Tuning a minibinder against a COQ10 START domain protein

The starting design was a helical minibinder of 86 residues that had no well-defined place on its target, the coenzyme Q-binding protein COQ10 START domain-containing protein from Bacteria candidate phyla. All structures and binding outcomes described here were predicted by computer, and none was measured.

Target sequence: MARRLFTSLPLGLEVEASELMSMPSLDRTPRRPRATLALISMAFGLAAASGAASLGLSADQQHRLAAGEVVVLDTLPPGASKSSGGGTAVGLVRAAPERVWPVLVDYRGHARYYPRVVSAELVEADAQHALVRYVVGVGPFSFGFHMIKYPNPVRRRIEWHLDANHANNFFRENTGYWQVDPAESGSLVTYAMAVRTILPGFVTLGAERESLVDTIKRLRKLVED

Starting binder sequence: MFEFLEKLSRKEKIELLRKMLRMLEEEGNPAFEELMEYMRKILENADEDDDDEEFQMKFIIVFIYLDIHGDGFLRRLLRALEDDDE

Predicted starting complex, target first:
């Protein structure tokens, strides 16, 4: 009871952001001849986004992304075991990279948008690395683990992997990255993860991919509001 | 809330799994057939000299599955346990 209530996120119901991606969100010019240009600008914005192009999105996936959908790919982060669960999620966020990046590197605030994270504590940091202790809630249980984060503020990329020097009893592997790229009306955000846990395959049943989507949606709510 | 799970003895955990399995069988949802078979295997071996750490991991996995996929089962279990108390 208390654990689930503690990890519940406040609802930002006072914001009606759902319509912004379907209307002239990518074109703020004032007059009517711009409707055709807004559609073209959305298509060019996707083509100009380096992260989306490097991921090889299909035309259908690019359309769904432009419409505000979080698109999920089977591609695992570099170096991941082929037996890992997870994938890559890509989403447009109506906030400049300069607004998104600080949220991603505010490790103590990760519980605000990582769905299962109960707490995040910055244990140590230097010029190239941060050691973060997370507690996640999974069912009626909590699990602690340590993650080594490699932020690159110039590229706006965070890579991570599980810290093998700290024992944990849930994750066998956990690796991934965030990437923030400029886009026409804000940012293109890529979130990739690969995990192996104590859970057998019939238990996970795509929960990893749903977590990717939910995380980007929660990040979007946090930075756009 | 399930804070009491950490305090249960092995025998108490086995009895809890038996109660949960009976509840799942009575509900008859075919989506839980694989979980029920997993639980039956746990219980089949529970009174033997299997690894206690392995048993604890399997016990945890059952609850995690029911949290993710159980369609409110853990809430129904809590209600059933409270009724047994009174």
């Amino acid at each position: 009871m208390a654990r689930r209530l503690f990890t519940s996120l406040p609802l930002g119901l006072e914001v009606e952001a759902s319509e912004l991606m379907s209307m002239p969100s990518l074109d703020r010019t004032p007059r009517r001849p711009r409707a055709t240009l807004a559609l073209i600008s959305m298509a060019f914005g996707l083509a100009a986004a380096s992260g989306a192009a490097s991921l090889g999105l299909s035309a259908d996936q690019q359309h769904r992304l432009a419409a505000g959908e979080v698109v999920v790919l089977d591609t695992l982060p570099p170096g991941a075991s082929k037996s890992s669960g997870g994938g890559t999620a890509v989403g447009l966020v109506r906030a400049a990279p300069e607004r998104v990046w600080p949220v991603l590197v505010d490790y103590r605030g990760h519980a605000r948008y990582y769905p299962r994270v109960v707490s995040a504590e910055l244990v140590e940091a230097d010029a190239q690395h941060a050691l973060v202790r997370y507690v996640v809630g999974v069912g009626p249980f909590s699990f602690g683990f340590h993650m080594i984060k490699y932020p690159n503020p110039v590229r706006r990329r965070i890579e991570w992997h599980l810290d093998a020097n700290h024992a944990n009893n849930f994750f066998r592997e956990n690796t991934g990255y965030w990437q923030v790229d400029p886009a026409e009306s804000g940012s293109l955000v890529t979130y990739a993860m690969a995990v192996r846990t104590i859970l057998p395959g019939f238990v996970t049943l795509g929960a990893e991919r749903e977590s990717l989507v939910d995380t980007i949606k929660r990040l979007r709510k946090l930075v756009e509001d | 809330m399930f804070e009491f799970l950490e305090k249960l003895s092995r025998k108490e955990k086995i009895e809890l799994l038996r109660k949960m399995l009976r509840m799942l069988e009575e509900e008859g949802n075919p989506a839980f057939e694989e979980l029920m078979e997993y639980m039956r295997k746990i219980l089949e071996n529970a009174d033997e000299d299997d690894d206690d750490e392995e048993f604890q991991m399997k016990f945890i996995i059952v609850f995690i599955y029911l949290d993710i996929h159980g369609d409110g089962f853990l809430r129904r279990l809590l209600r059933a346990l409270e009724d047994d108390d009174e």

Each step changed the best binder so far, called the reference, and was judged against it. A change was carried forward only if the step improved on the reference.

Step 1 made the changes M1→I, at the binder's amino terminus, and Y38→I, in its third helix. Without a settled pose, neither original residue had an identifiable partner. Relative to the starting design, the predicted affinity was lowered. The variant could not be placed reliably either, so no contacts explained the loss.

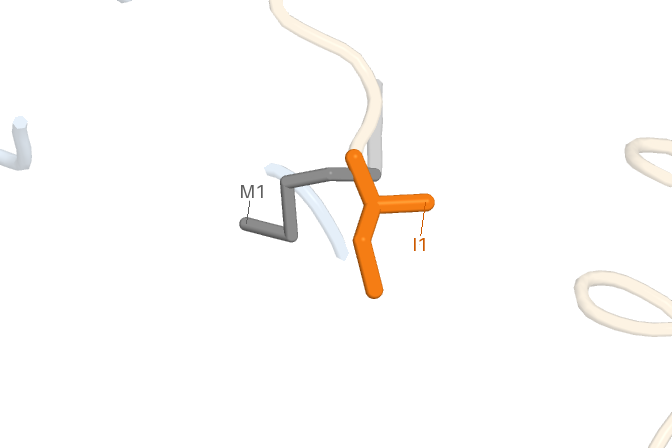
The M1→I change, with no target residue near enough to draw; close-ups show the old side chain in gray, the new one in orange and target residues in blue. Here and below, any dashes link polar atoms that lie close in one sampled model; the discussion ignores those that don't recur across predictions.

Step 2 made the change E34→A in the third helix, trimming a glutamate whose contacts were likewise undefined. The model suggested that binding was essentially unchanged. The binder still had no clear position on the target, and the starting design remained the reference.

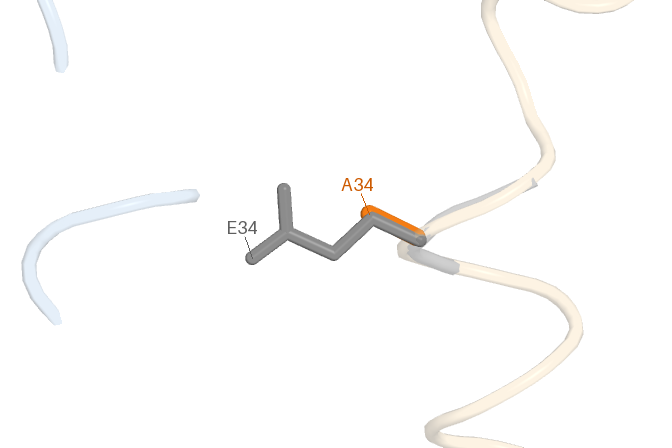
The E34→A change, with no target residue close enough to appear.

Step 3 combined M39→T in the third helix with Y65→F in the fourth, again at residues with no assignable partners. The calculations indicated that the pair favored complex formation, and both changes entered the reference. A definite pose emerged, in which binder F65 lay against target F202 and V203, while T39 made no lasting contact. Removing the tyrosine hydroxyl plausibly made the ring easier to bury against these nonpolar side chains, although an indirect contribution from T39 could not be excluded.

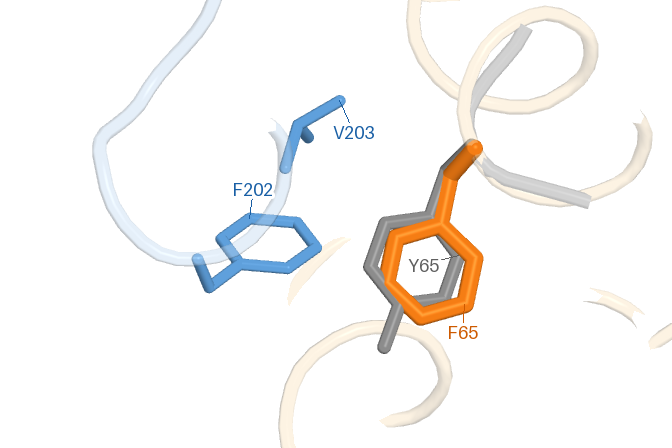
The Y65→F change beside target F202 and V203.

Step 4 made two changes in the fourth helix, D52→E and F65→P. D52 had no regular partner, whereas F65 touched target F202 and V203. The predicted affinity fell far below that of the reference, and the binder lost its defined pose. Proline was the likelier cause, since it removes the aromatic ring and lacks the backbone hydrogen needed to continue a helix, but the two changes were not separated.

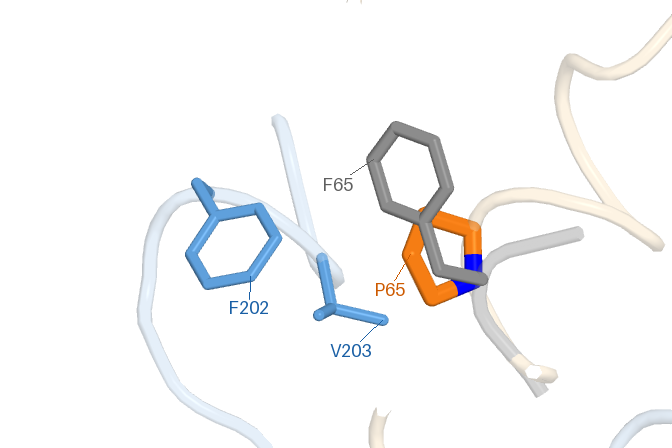
The F65→P change, laid onto the earlier pose with target F202 and V203.

Step 5 tested F65→M alone, replacing the same ring that rested on target F202 and V203. The model suggested much looser binding, and again no reliable pose was found. Methionine is nonpolar and sits well in helices, so those properties were evidently not enough. The site seemed to prefer the broad, rigid face of phenylalanine to a slender, flexible chain.

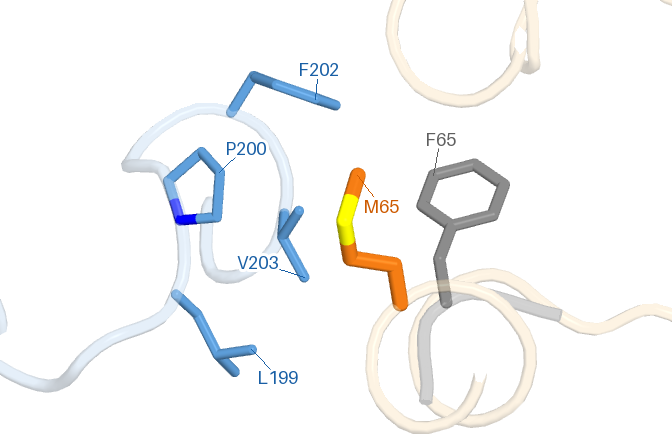
The F65→M change with target L199, P200, F202 and V203.

Step 6 made the change F63→I in the fourth helix, where the phenylalanine touched target F141. The calculations indicated that this favored complex formation, and I63 joined the reference. The binder shifted on the target, and the isoleucine met target P140 as well as F141. A smaller, branched side chain may have let the helix settle more closely against this part of the target while keeping the contact nonpolar.

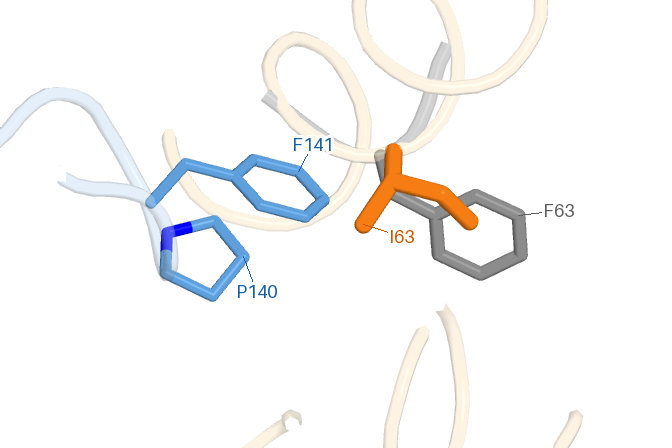
The F63→I change beside target P140 and F141.

Step 7 made the change H69→L, farther along the fourth helix. The histidine formed a hydrogen bond to the backbone of target V203 and leaned on target L205. Relative to the reference, the predicted affinity was greatly lowered. Leucine found no lasting partner, and the pose moved: binder I61 reached target L199 and binder L74 reached target P140, but binder L35 left target F202. A leucine side chain cannot form hydrogen bonds, so the change probably removed a polar anchor that the new nonpolar contacts could not replace.

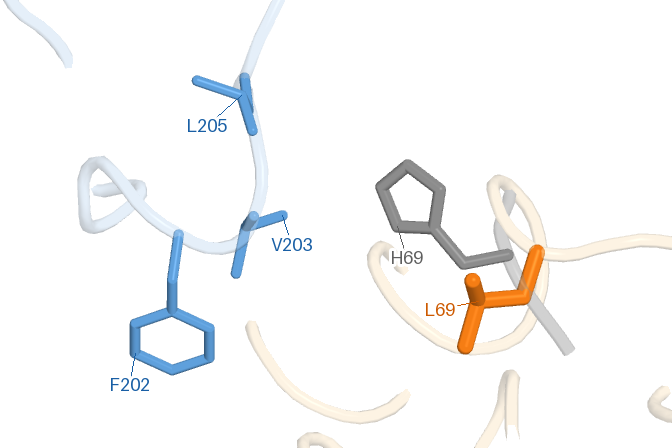
The H69→L change with target F202, V203 and L205.

Step 8 combined E34→L and Y38→R, one turn apart in the third helix, where both original residues touched target F202. The modeled complex suggested much looser binding. Both new side chains still reached F202, but the binder moved, separating its L35 from target F202 and its I61 from target I198. Exchanging an aromatic ring for a positive charge may have been a poor match for this nonpolar surface, though either change could have been responsible.

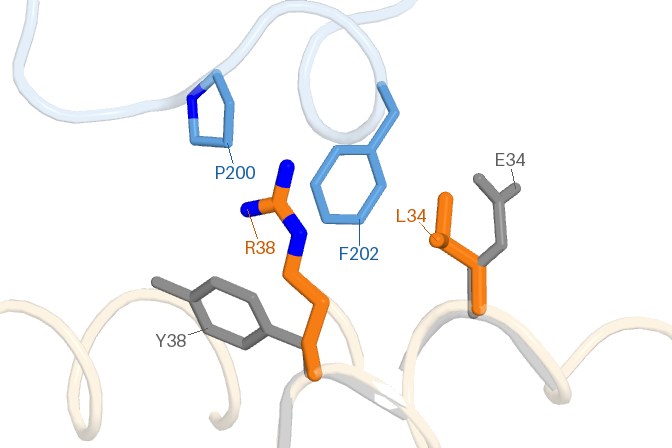
The Y38→R and E34→L changes with target P200 and F202.

Step 9 made the change I64→K in the fourth helix. The isoleucine was nestled among target V138, F141, F143 and L199. The calculations indicated that lysine strongly disfavored complex formation, and the binder could no longer be placed with confidence. The likely reason was the cost of taking a charged group out of water and burying it among side chains that offered no polar partner.

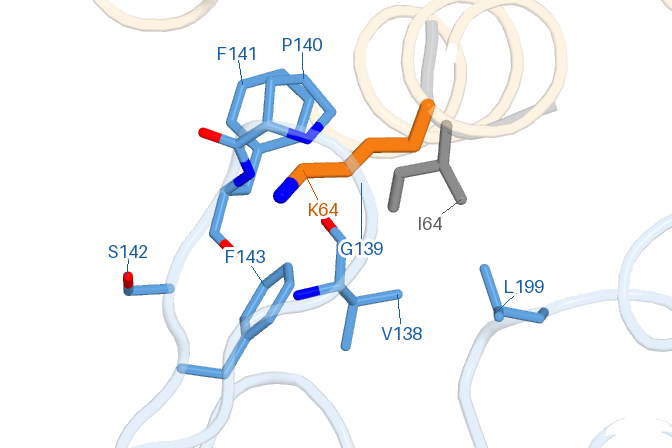
The I64→K change, laid onto the earlier pose with target V138 through F143 and L199.

Step 10 tested I64→V, shortening by one carbon the residue that met target V138, F141, F143 and L199. The predicted affinity was far lower than that of the reference. Valine kept the other partners but no longer reached F143. Binder E6 also lost target F141, and binder I61 lost target I198. The site apparently had to be filled closely, so that even a small gap unsettled other parts of the interface.

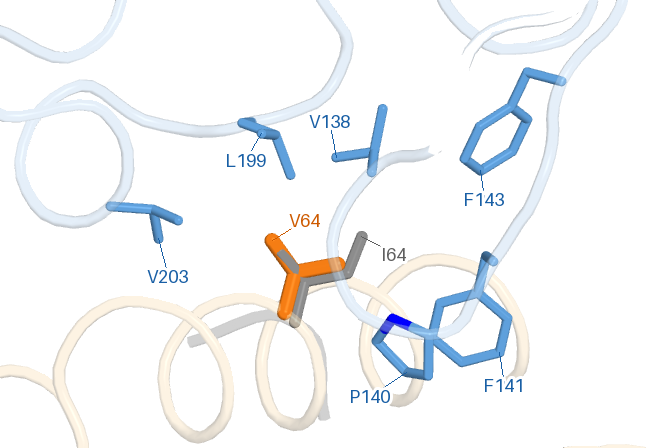
The I64→V change among target V138, P140, F141, F143, L199 and V203.

Step 11 made the change F2→E in the first helix, where the phenylalanine rested on target P140. The modeled complex suggested tighter binding, and E2 was carried forward. The glutamate touched target P140 and F141 and formed a hydrogen bond to the backbone of target S142. Nearby, binder M1 gained target P140 and binder L5 gained target F141, while binder E6 lost its contact with F141. Exposed backbone on a strand offers polar partners that a phenylalanine side chain cannot use, and the new bond may have seated the first helix better.

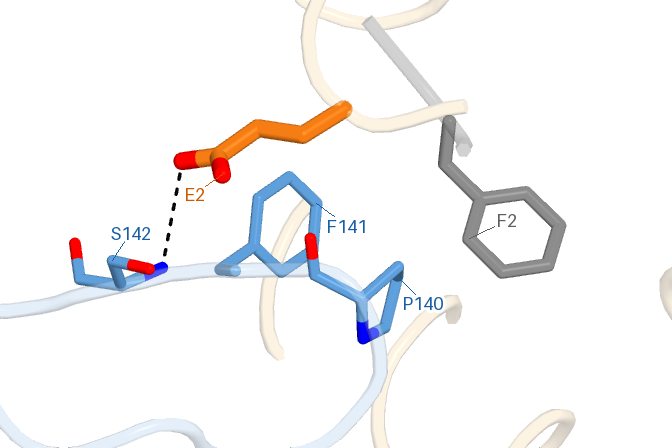
The F2→E change beside target P140, F141 and S142.

Step 12 combined E6→R in the first helix with D83→E in the fifth. Neither original residue held a consistent contact in the reference. The calculations indicated that the pair favored complex formation, and both were kept. R6 lay against target F141 and hydrogen-bonded to the backbone of target S142, and binder E2 now also packed against S142. E83 had no lasting partner. Arginine was therefore the more plausible contributor, since its long chain can cover a ring while its tip donates hydrogen bonds, but it was not tested alone.

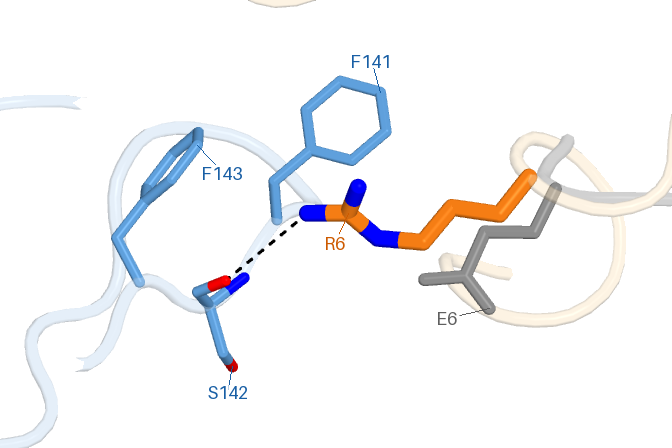
The E6→R change beside target F141, S142 and F143.

Step 13 tested F65→L, at the fourth-helix position facing target F202 and V203. Relative to the reference, the predicted affinity was lowered. Leucine kept both partners and added target P200, but binder L35 lost target F202, and binder H69 lost both its hydrogen bond to target V203 and its contact with target L205. The shape of the phenylalanine ring probably helped keep the surrounding contacts aligned, in a way that leucine could not reproduce.

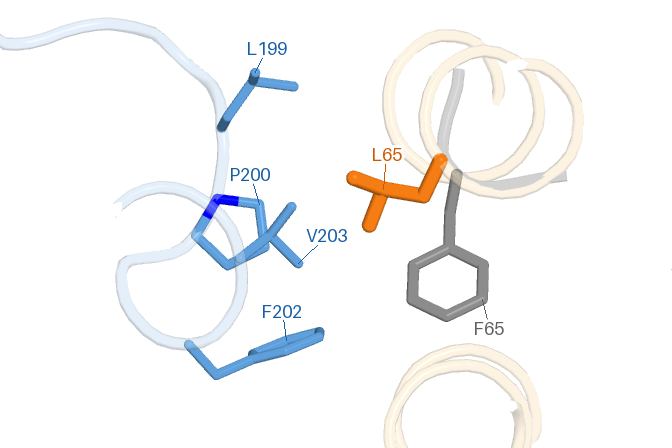
The F65→L change with target L199, P200, F202 and V203.

Step 14 combined A31→L and E34→D in the third helix. A31 had no regular partner, and E34 touched target F202. The modeled complex suggested about the same binding, so neither change was adopted. L31 did not engage the target, and D34 still reached F202. The contact at position 34 thus seemed to tolerate a shorter acidic side chain.

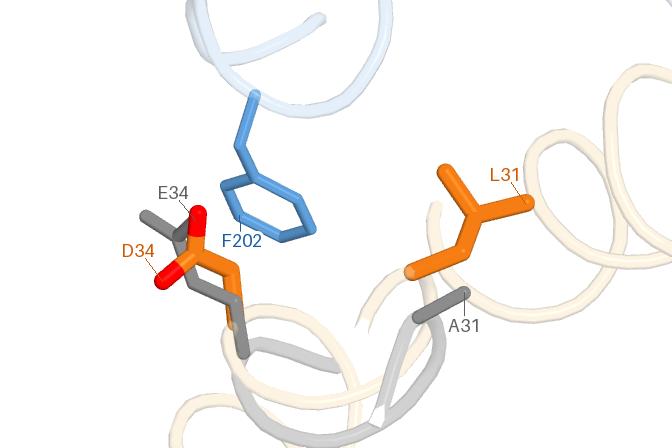
The E34→D and A31→L changes with target F202.

Step 15 made the changes I14→V and L16→Y in the second helix, at residues without stable target contacts. The calculations indicated that the pair was roughly neutral toward complex formation, and the reference stood. The new side chains also stayed out of the interface, which probably explained why their different sizes mattered so little.

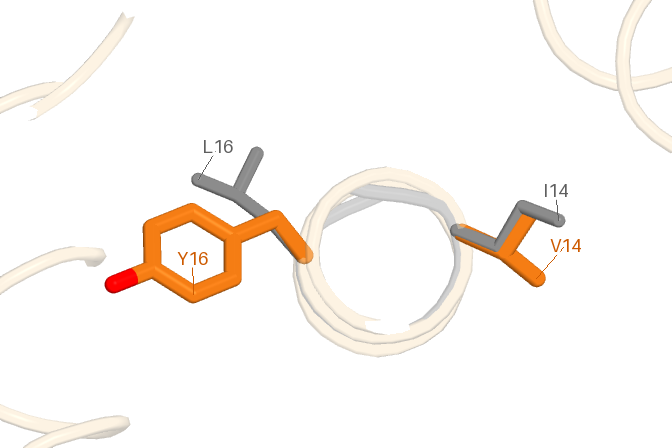
The I14→V and L16→Y changes, with no target residue near enough to draw.

Step 16 combined I61→T in the fourth helix with R76→K in the fifth. I61 touched target I198 and P200, while R76 had no consistent partner. The predicted affinity was lower than that of the reference. T61 kept target P200 but exchanged I198 for L199, and K76 remained unengaged. Placing a smaller, hydroxyl-bearing side chain against this nonpolar loop was the likelier cause, though the step did not isolate it.

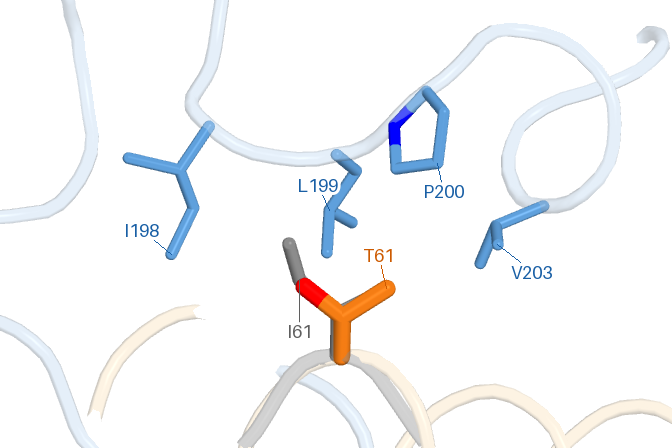
The I61→T change with target I198, L199, P200 and V203.

Step 17 made the changes M57→F and I64→Y in the fourth helix. M57 touched target I198, and I64 sat among target V138, F141, F143 and L199. The model suggested much looser binding, with no dependable pose. Tyrosine may have been too bulky and polar for a site that had also rejected lysine and valine, but the new ring at position 57 could have added to the loss.

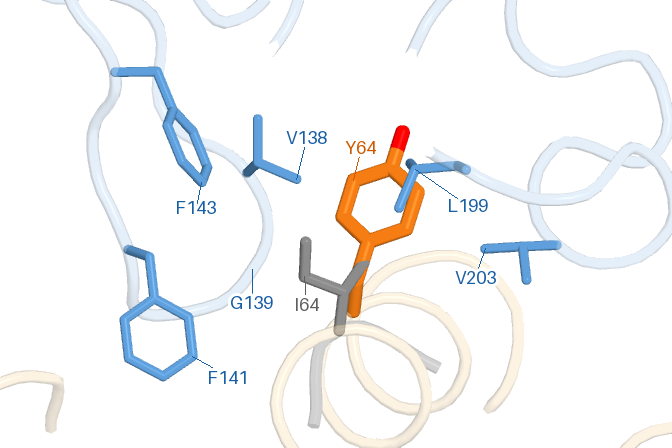
The I64→Y change among target V138, G139, F141, F143, L199 and V203.

Step 18 made the change E44→A in the third helix, where the glutamate had no lasting target contact. The calculations indicated that it was about neutral toward complex formation, and it was not retained. Alanine made no regular contact either, consistent with a position that contributed little to the interface.

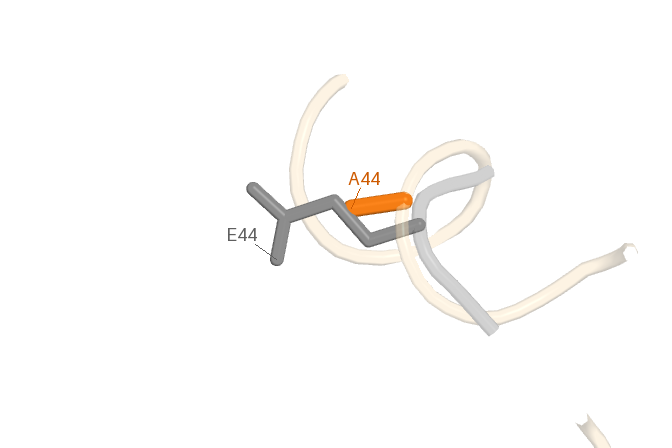
The E44→A change, with no target residue close enough to appear.

The best design overall was the reference established in step 12. It carried F2→E, E6→R, M39→T, F63→I, Y65→F and D83→E, had a confidently modeled interface, and was predicted to bind far better than the starting design.

Final binder sequence: MEEFLRKLSRKEKIELLRKMLRMLEEEGNPAFEELMEYTRKILENADEDDDDEEFQMKFIIVIIFLDIHGDGFLRRLLRALEEDDE

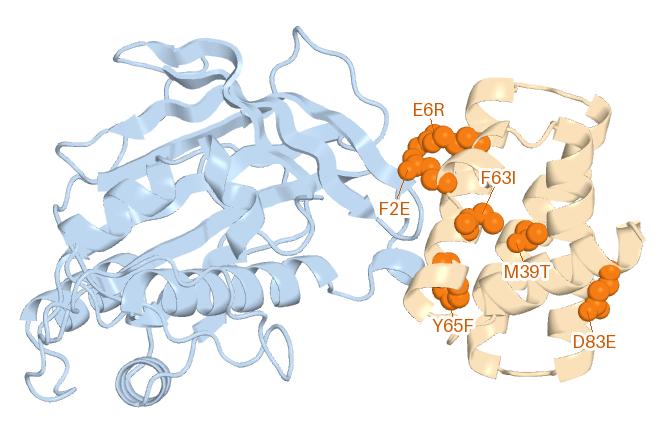
The whole final complex, with the target in pale blue, the binder in pale orange and the side chains that differ from the start as orange spheres.

Taken together, the predictions favored a binder whose fourth helix laid closely fitted nonpolar side chains across two stretches of the target, V138 to F143 and I198 to L205. Isoleucine at binder position 64 bridged the two, and phenylalanine at 65 covered target F202 and V203. Isoleucine was preferred to phenylalanine at 63, against target P140 and F141. Binder M57, I60, I61 and D67 extended this surface, while E34, L35 and Y38 of the third helix gathered around target F202.

At the edges, the predictions favored side chains able to hydrogen-bond to the target backbone: glutamate at binder position 2 and probably arginine at 6 for target S142, and histidine at 69 for target V203. They argued against shortening or charging position 64, replacing the ring at 65 with methionine or leucine, and putting leucine at 69. On the weaker evidence of paired changes, they also argued against proline at 65, tyrosine at 64, threonine at 61, and leucine at 34 combined with arginine at 38. Steps confined to positions outside the interface left predicted binding about the same.